The starting design is a 112-residue nanobody that sits against an Smr domain-containing protein from Bacillota, on a patch made of both loops and helices. All structures here, and all verdicts on whether a change strengthens, weakens or preserves binding, are computed rather than measured.

Target sequence: MVAAVNLEAGMPTVEIALRRLELGLSDARMRHAAAVRLIHGYGSSGRGGAIHDGVHSHLARMKSQGKIREFVPGEEFSPFSQQARNALALCPELSRDRDFARENRGVTLVVL

Starting nanobody: EVQLVESGGGLVQAGGSLRLSCVASGIDFSKNYMAWYRQPPGNERDWVATIRGSRTAYADSVKGRFTVSRDNAKNTLYLQMNSLEPEDTATYYCWDWDNRIWGQGTLVTVSS

In silico complex, binder last:
Amino acid sequence: MVAAVNLEAGMPTVEIALRRLELGLSDARMRHAAAVRLIHGYGSSGRGGAIHDGVHSHLARMKSQGKIREFVPGEEFSPFSQQARNALALCPELSRDRDFARENRGVTLVVL
Amino acid sequence: EVQLVESGGGLVQAGGSLRLSCVASGIDFSKNYMAWYRQPPGNERDWVATIRGSRTAYADSVKGRFTVSRDNAKNTLYLQMNSLEPEDTATYYCWDWDNRIWGQGTLVTVSS
Repeated sequence: MVAAVNLEAGMPTVEIALRRLELGLSDARMRHAAAVRLIHGYGSSGRGGAIHDGVHSHLARMKSQGKIREFVPGEEFSPFSQQARNALALCPELSRDRDFARENRGVTLVVL
Repeated sequence: EVQLVESGGGLVQAGGSLRLSCVASGIDFSKNYMAWYRQPPGNERDWVATIRGSRTAYADSVKGRFTVSRDNAKNTLYLQMNSLEPEDTATYYCWDWDNRIWGQGTLVTVSS
């Protein structure tokens, strides 16, 4: 099961978005979700959004701390990316996820 | 029934070349993410290469020596292996990411 967590509603600061991320991951773990789709958006001008960048930096730290097993930026969510191949090995159903191979910069997949 | 059947493996001296084939039946994989993996004796399967359309990616250990390609009319995936090293000894599997199906494997043994 892939849970969804909306980080961007109400146009929050990066700090608020990251708090929503932490709470959403905690809730997903309690519900025994295998993976989480974080919905954080990407700048309308095509530039990287502050939330997008902040989420990825935070997830990288969480992975290094062993708090998550892997994460995959939506733009890297295909078998050409090592992060994606790692995630798919851990959670094979992600290959059928709606964002698989879509290069959707507004989402990030997390394997718990 | 969808099947992937590898062939072309065998014994070859270091520095030699082999070309592996993977014939798909029961499905048109022309738009699929197809891959080669290998499993060295006593080890886990390792990613070798991914192809979709004209886009390819390779593991660092095989870059410049291996080339993945496909013939859509024959529904066949190829792996051209040049400058083979004893460390390339493994059972080689083709993998369809879209259908999540493995072939049965073909053994490549590289002697020094």

Residues are numbered sequentially along each chain, without an antibody numbering scheme. The binder's Y33, in CDR1, lies against target loop residues S78, P79, F80 and A101. From CDR2, T50, R52, R55 and A57 gather around target F80, and T50 also touches target P79 and hydrogen bonds to its backbone.

On the helical side, the binder's framework W47 meets target R85, while W97 in CDR3 rests on target P79, R85 and L88. The binder's R100, also in CDR3, hydrogen bonds to the backbone of target P92 and lies near the positive charge of target R96.

Each variant is made from, and compared with, the best design so far, called the template.

## Variant 1: Y33→F

Following Y33→F in CDR1, predicted binding to the target is enhanced. The new ring keeps the tyrosine's contacts with target S78, P79, F80 and A101, and adds target F100. Only a hydroxyl has been removed, so a reasonable inference is that a wholly nonpolar ring settles better among these mostly hydrophobic loop residues. F33 is carried forward.

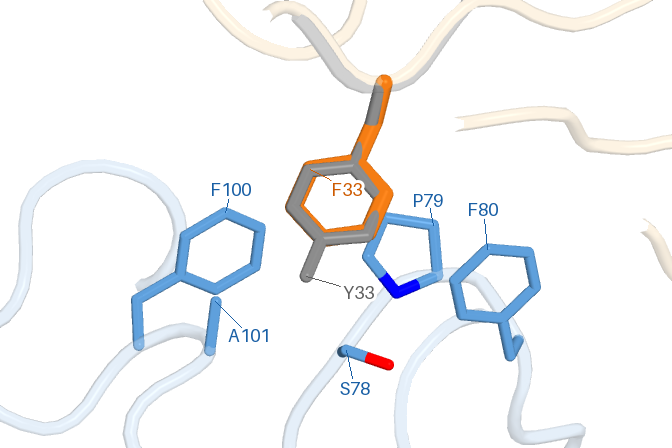
Y33→F, with the old side chain in gray, the new one in orange, and target S78, P79, F80, F100 and A101 in blue. In every panel, a dashed line is a polar contact in that particular model; the description keeps to bonds found in a majority of the models.

## Variant 2: W97→Y and D98→E

The binder with W97→Y and D98→E in CDR3 is predicted to outbind the template. Y97 retains the tryptophan's contacts with target P79 and L88, gives up target R85, and gains a backbone hydrogen bond to target S95. Where D98 has no steady partner, E98 makes a backbone hydrogen bond to target R96.

Elsewhere, binder T50 loses its hydrogen bond to target P79, and binder R55 loses a salt bridge with target E103. A closer fit of CDR3 against the helix may outweigh these losses, though neither replacement can be credited alone. Both enter the template.

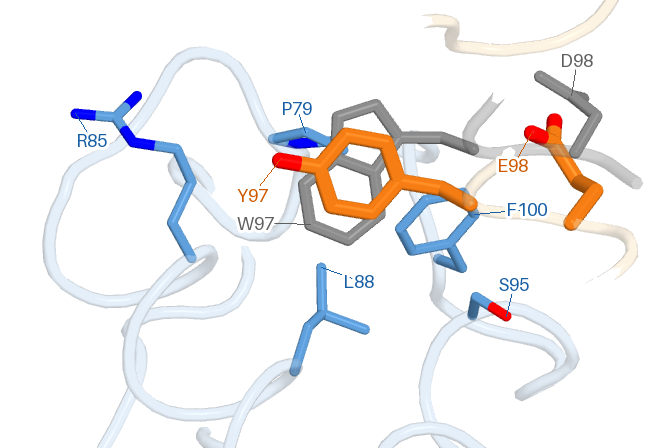
W97→Y and D98→E beside target P79, R85, L88, S95 and F100.

## Variant 3: F33→Q and I51→V

Together, F33→Q and I51→V probably impair binding, according to the prediction. Glutamine trades the ring's packing for a hydrogen bond to the backbone of target A101. Binder position 51, in CDR2, only grazes target F80 with either side chain.

The pose shifts: binder Y37 and E44 reach target S95 and R96 respectively, while binder Y97 loses its hold on target P79, L88 and S95. Loss of the ring is the likelier cause, but this pair does not isolate it. The template stays.

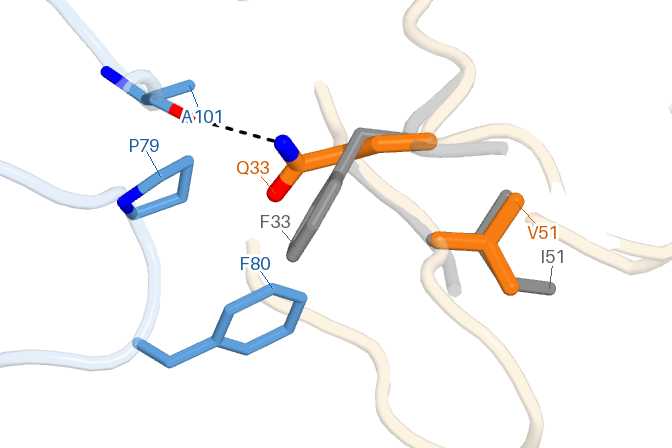
F33→Q and I51→V near target P79, F80 and A101, with the old binder laid onto the new pose.

## Variant 4: I51→M and N99→D

With I51→M and N99→D on the binder, computed affinity roughly matches the template's. M51 remains at the fringe of target F80. In CDR3, N99 brushes target R96, whereas D99 has no lasting contact, so placing an acid near an arginine does not guarantee a salt bridge. Neither replacement is kept.

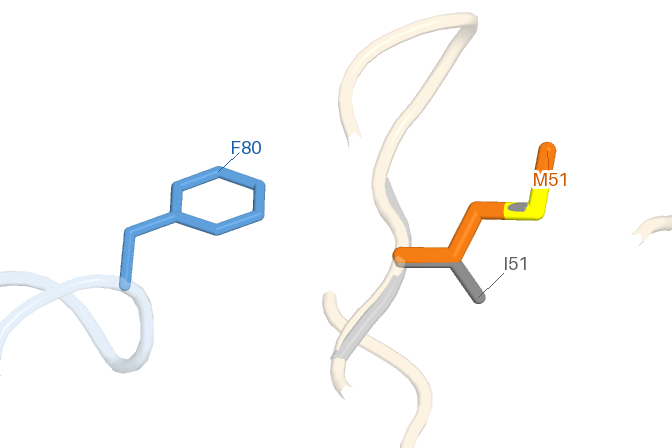
I51→M beside target F80.

## Variant 5: N99→G

Following N99→G, modelled binding is essentially unaltered. Glycine, like asparagine, makes only glancing contact with target R96. Since the side chain can be removed without evident cost, it appears to contribute little. The template retains N99.

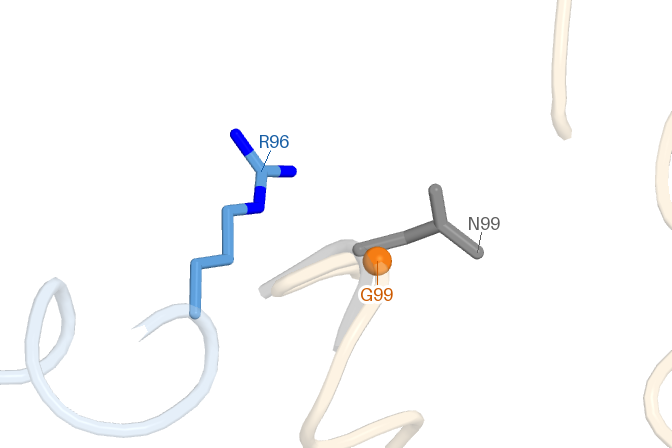
N99→G beside target R96.

## Variant 6: F33→M and E98→Y

The binder with F33→M and E98→Y falls far below the template in predicted binding. M33 reaches target F80 and A101 but misses S78, P79 and F100. Y98 lacks the backbone hydrogen bond to target R96 and only skims target R102.

The pose moves again, with binder Y37 engaging target S95, binder R45 making a backbone hydrogen bond to target R96, and binder Y97 losing its contacts. A flexible methionine may be a poor substitute for a flat ring, although either replacement could contribute. Both are discarded.

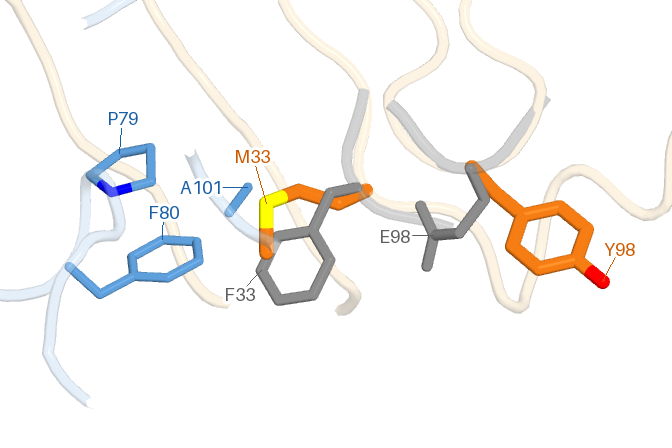
F33→M and E98→Y with target P79, F80 and A101, the old binder superposed on the new pose.

## Variant 7: A57→E and N99→Y

A57→E with N99→Y is expected to make little difference to binding. E57, in CDR2, leans on target F80 as alanine does, and Y99 stays marginal to target R96. Binder T50 regains its hydrogen bond to the backbone of target P79, with no clear net benefit. Both sites seem to have room for larger side chains, but the template is unchanged.

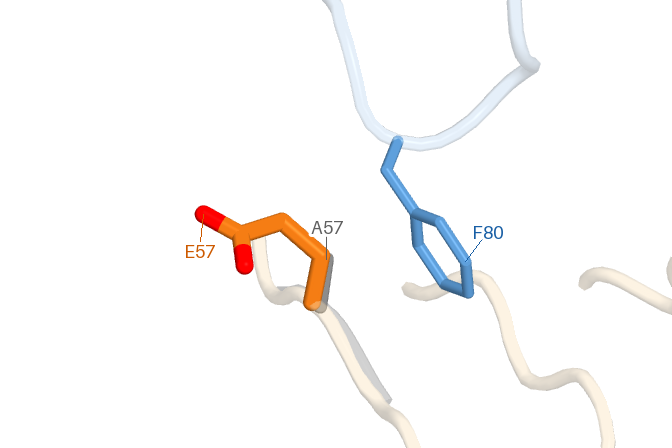
A57→E beside target F80.

## Variant 8: I51→Y

With I51→Y on the binder, predicted affinity is about level with the template's. Even this large ring hardly reaches target F80, which suggests that binder position 51 lies outside the working interface. The hydrogen bond from binder T50 to target P79 returns here too. The replacement is not kept.

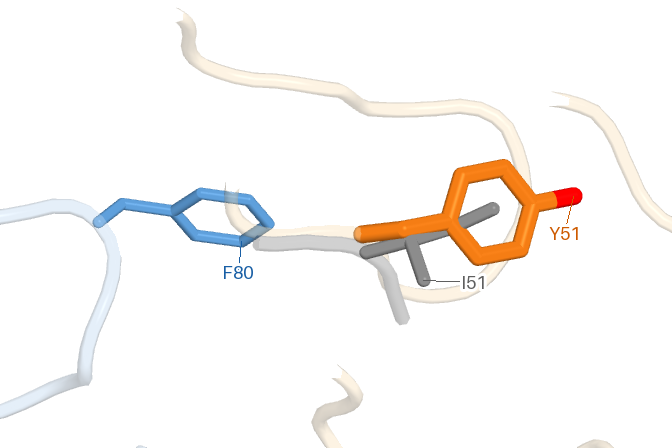
I51→Y beside target F80.

## Variant 9: A57→K and R100→I

Following A57→K and R100→I, computed binding is enhanced. K57 preserves the contact with target F80 and adds a hydrogen bond to its backbone. Binder I100 covers target P92, E93 and R96, as the arginine does in the template, but no longer holds a positive charge beside R96.

The added bond and the relief of charge repulsion are both plausible reasons, and this variant cannot separate them. Both replacements join the template.

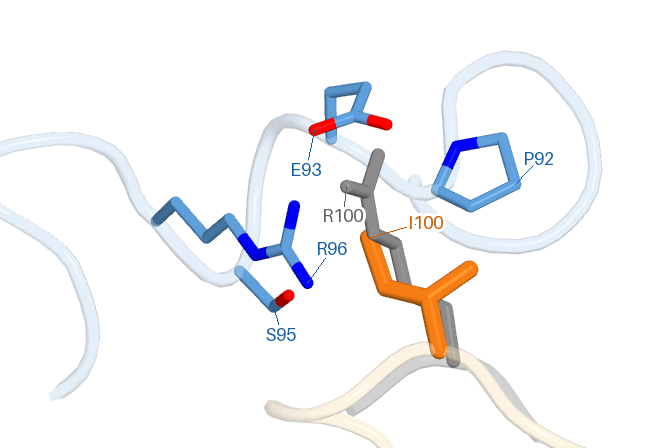
R100→I beside target P92, E93, S95 and R96.

## Variant 10: Y97→L

The binder with Y97→L is predicted to underperform the template by a wide margin. Leucine keeps the contact with target P79 and the backbone hydrogen bond to target S95, but no longer reaches target L88. It is probably too short to span loop and helix as the aromatic side chains do. Y97 stays.

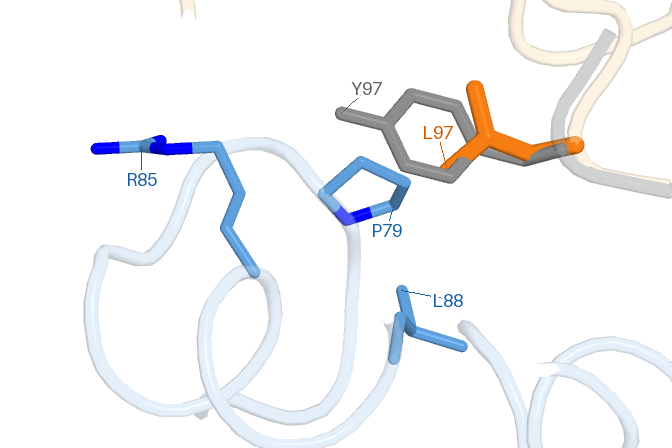
Y97→L beside target P79, R85 and L88.

## Variant 11: R55→L and E98→Y

R55→L with E98→Y probably makes no difference to binding, as modelled. L55 takes over the arginine's contact with target F80, although binder R52 loses its own. Y98 keeps the backbone hydrogen bond to target R96 and rests against that residue instead of target F100.

Tyrosine is thus tolerated at binder position 98 here, which points toward F33→M as the trouble in variant 6, albeit on an earlier template. Neither replacement is adopted.

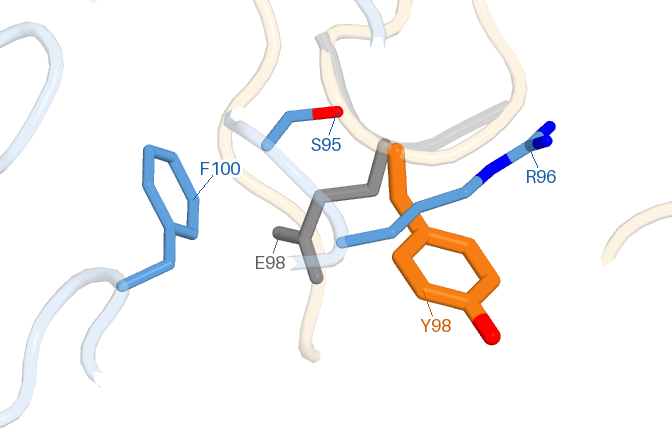
E98→Y beside target S95, R96 and F100.

## Variant 12: F33→G

With F33→G on the binder, predicted affinity drops far below the template's. The contacts with target S78, P79, F80, F100 and A101 all disappear, and glycine forms nothing steady in their place. This single replacement isolates the ring and marks it as a likely anchor of the interface. F33 stays.

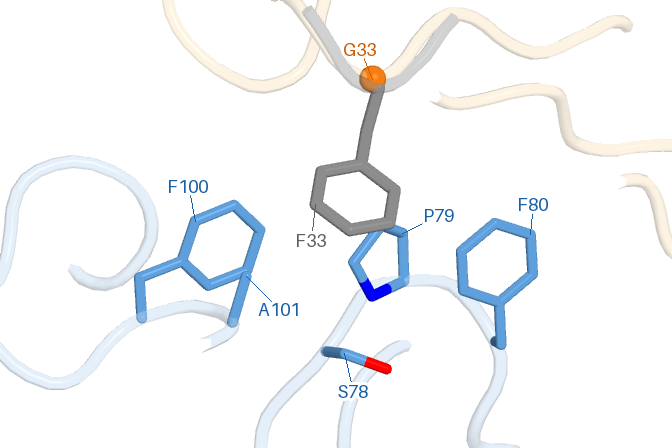
F33→G beside target S78, P79, F80, F100 and A101.

## Variant 13: I100→A

Following I100→A in the binder's CDR3, modelled binding is reduced. Isoleucine lies across target P92, E93 and R96, while alanine just grazes R96. Binder K57 also loses its hydrogen bond to target F80, and binder E98 its contact with target F100. Both side chains are uncharged, so bulk appears to matter here in its own right. The template keeps I100.

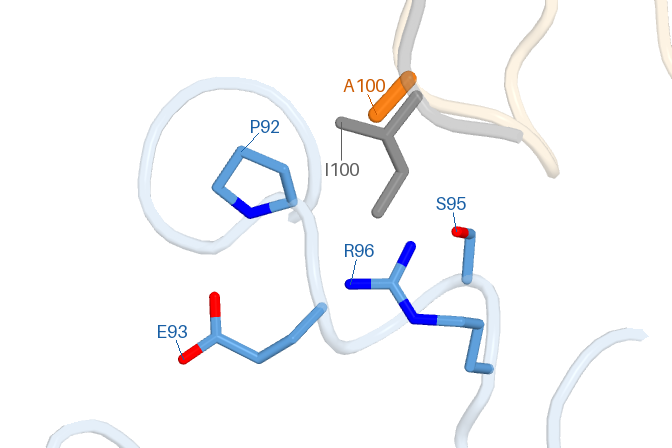
I100→A beside target P92, E93, S95 and R96.

## Variant 14: F33→N and E98→S

The binder with F33→N and E98→S is expected to bind much more weakly than the template. Of the ring's partners, N33 retains only target P79 and F100. S98 keeps the backbone hydrogen bond to target R96 but leaves target F100, which binder Y97 now touches. A small polar amide probably fills the ring's site poorly, though the serine may share the cost. Neither is kept.

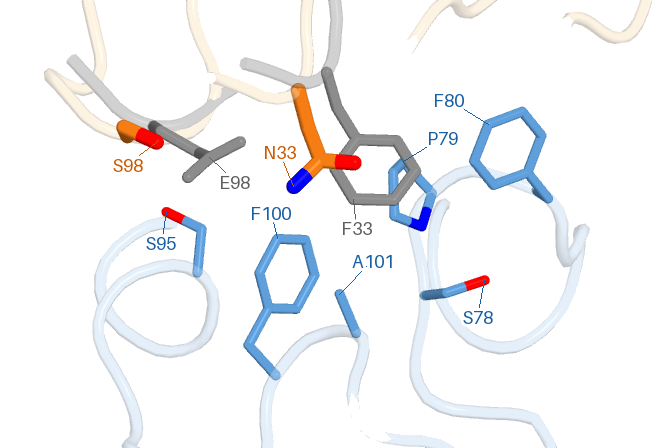
F33→N and E98→S beside target S78, P79, F80, S95, F100 and A101.

## Variant 15: R55→E and Y97→L

R55→E with Y97→L is predicted to impair binding severely. In the template, R55 touches target F80, and Y97 spans target P79 and L88. The variant cannot be placed reliably on the target, so no new contacts explain the result. Y97→L is very costly alone, leaving the effect of R55→E unknown. The template stands.

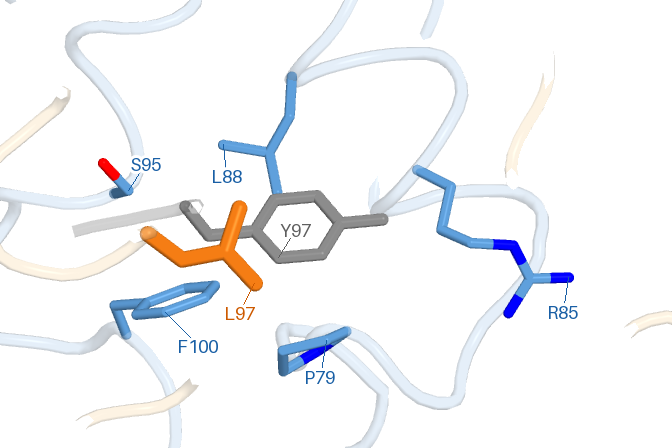
Y97→L with target P79, R85, L88, S95 and F100.

## Variant 16: T50→Q and Y97→S

With T50→Q and Y97→S on the binder, computed affinity is sharply decreased, and no trustworthy pose emerges. Serine removes the ring that reaches target P79 and L88, while glutamine puts a longer side chain where threonine fits against target P79 and F80. The lost ring would agree with variant 10, but crowding may also contribute. Both replacements are dropped.

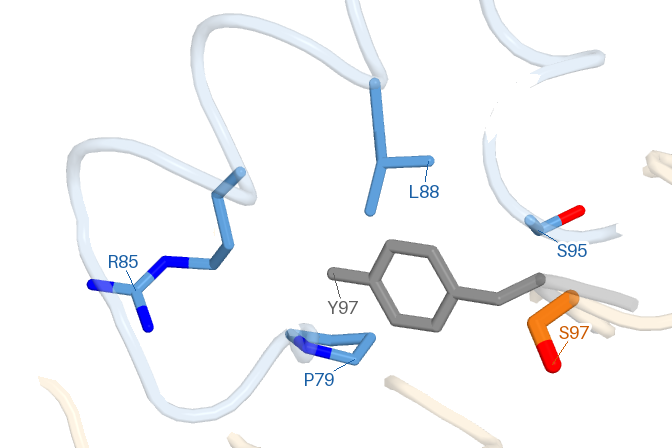
Y97→S near target P79, R85, L88 and S95, with the variant laid onto the earlier design's pose.

## Variant 17: F33→L

Following F33→L, predicted binding is greatly reduced. The binder's placement is too uncertain to say which of the phenylalanine's loop contacts survive. Leucine is also nonpolar, so the site seems to need the size and flat face of a ring as well as hydrophobicity. F33 remains.

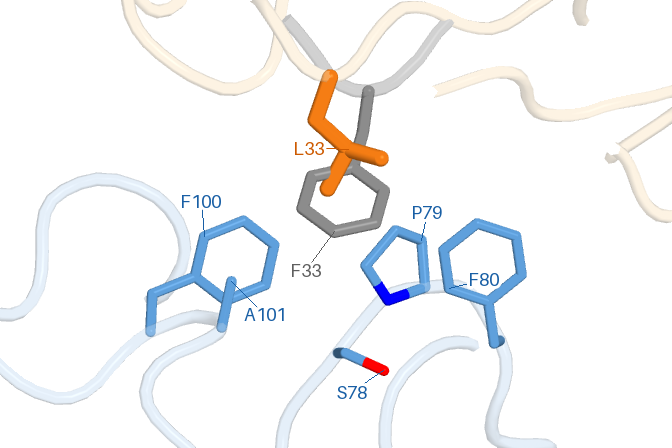
F33→L with target S78, P79, F80, F100 and A101.

## Variant 18: F33→N and T50→Y

The binder with F33→N and T50→Y trails far behind the template in predicted binding. Both original residues touch target P79 and F80, and the variant yields no dependable pose from which to read new contacts. Losing the F33 ring could be enough to explain this, so T50→Y cannot be judged separately. Neither is carried forward.

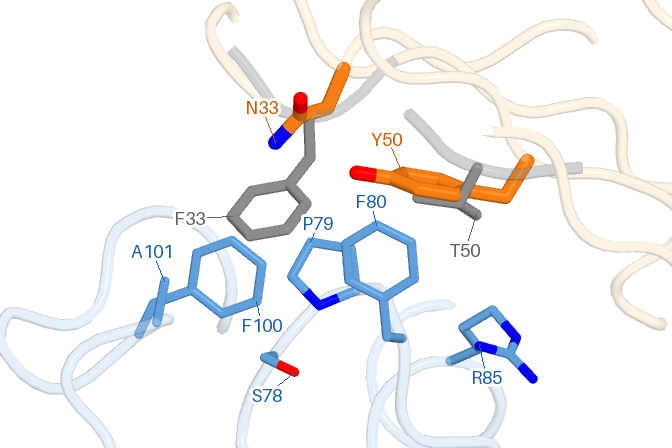
F33→N and T50→Y with target S78, P79, F80, R85, F100 and A101.

## The resulting design

The best design overall is variant 9, which carries Y33→F, A57→K, W97→Y, D98→E and R100→I. It is predicted to bind far better than the starting nanobody, and its interface is modelled with confidence.

Final sequence: EVQLVESGGGLVQAGGSLRLSCVASGIDFSKNFMAWYRQPPGNERDWVATIRGSRTKYADSVKGRFTVSRDNAKNTLYLQMNSLEPEDTATYYCWDYENIIWGQGTLVTVSS

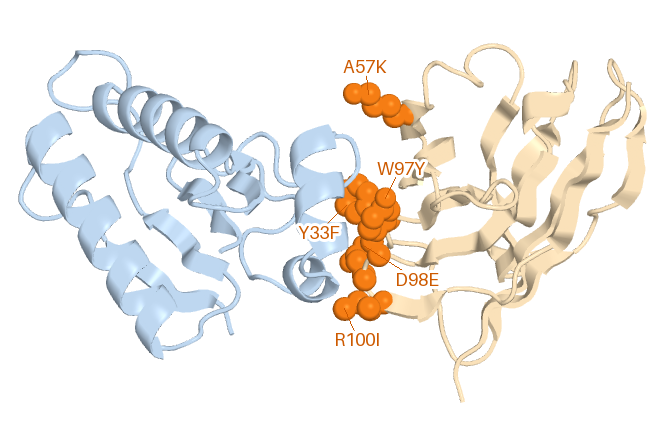
The whole final complex, with the target in pale blue, the binder in pale orange, and side chains that differ from the start as orange spheres.

## What the target wants

The predictions favor aromatic anchors at binder positions 33 and 97. At 33, phenylalanine suits the target loops around P79, F80 and F100 better than tyrosine, and every variant without a ring there fares worse. At 97, tyrosine, introduced together with E98, bridges target P79 and L88, while backbone hydrogen bonds tie CDR3 to target S95 and R96.

Around these anchors, the favored binder has a bulky, uncharged isoleucine at 100, against target P92, E93 and R96, together with a lysine at 57 that reaches the backbone of target F80. Binder T50, R52 and R55 complete the packing around that phenylalanine. Binder positions 51 and 99 tolerate varied side chains, and 55 and 98 accept at least leucine and tyrosine together.

The predictions argue against nonaromatic residues at binder positions 33 and 97, even hydrophobic ones, and against shrinking binder position 100 to alanine. Less certainly, they also disfavor a positive charge at that position, next to target R96.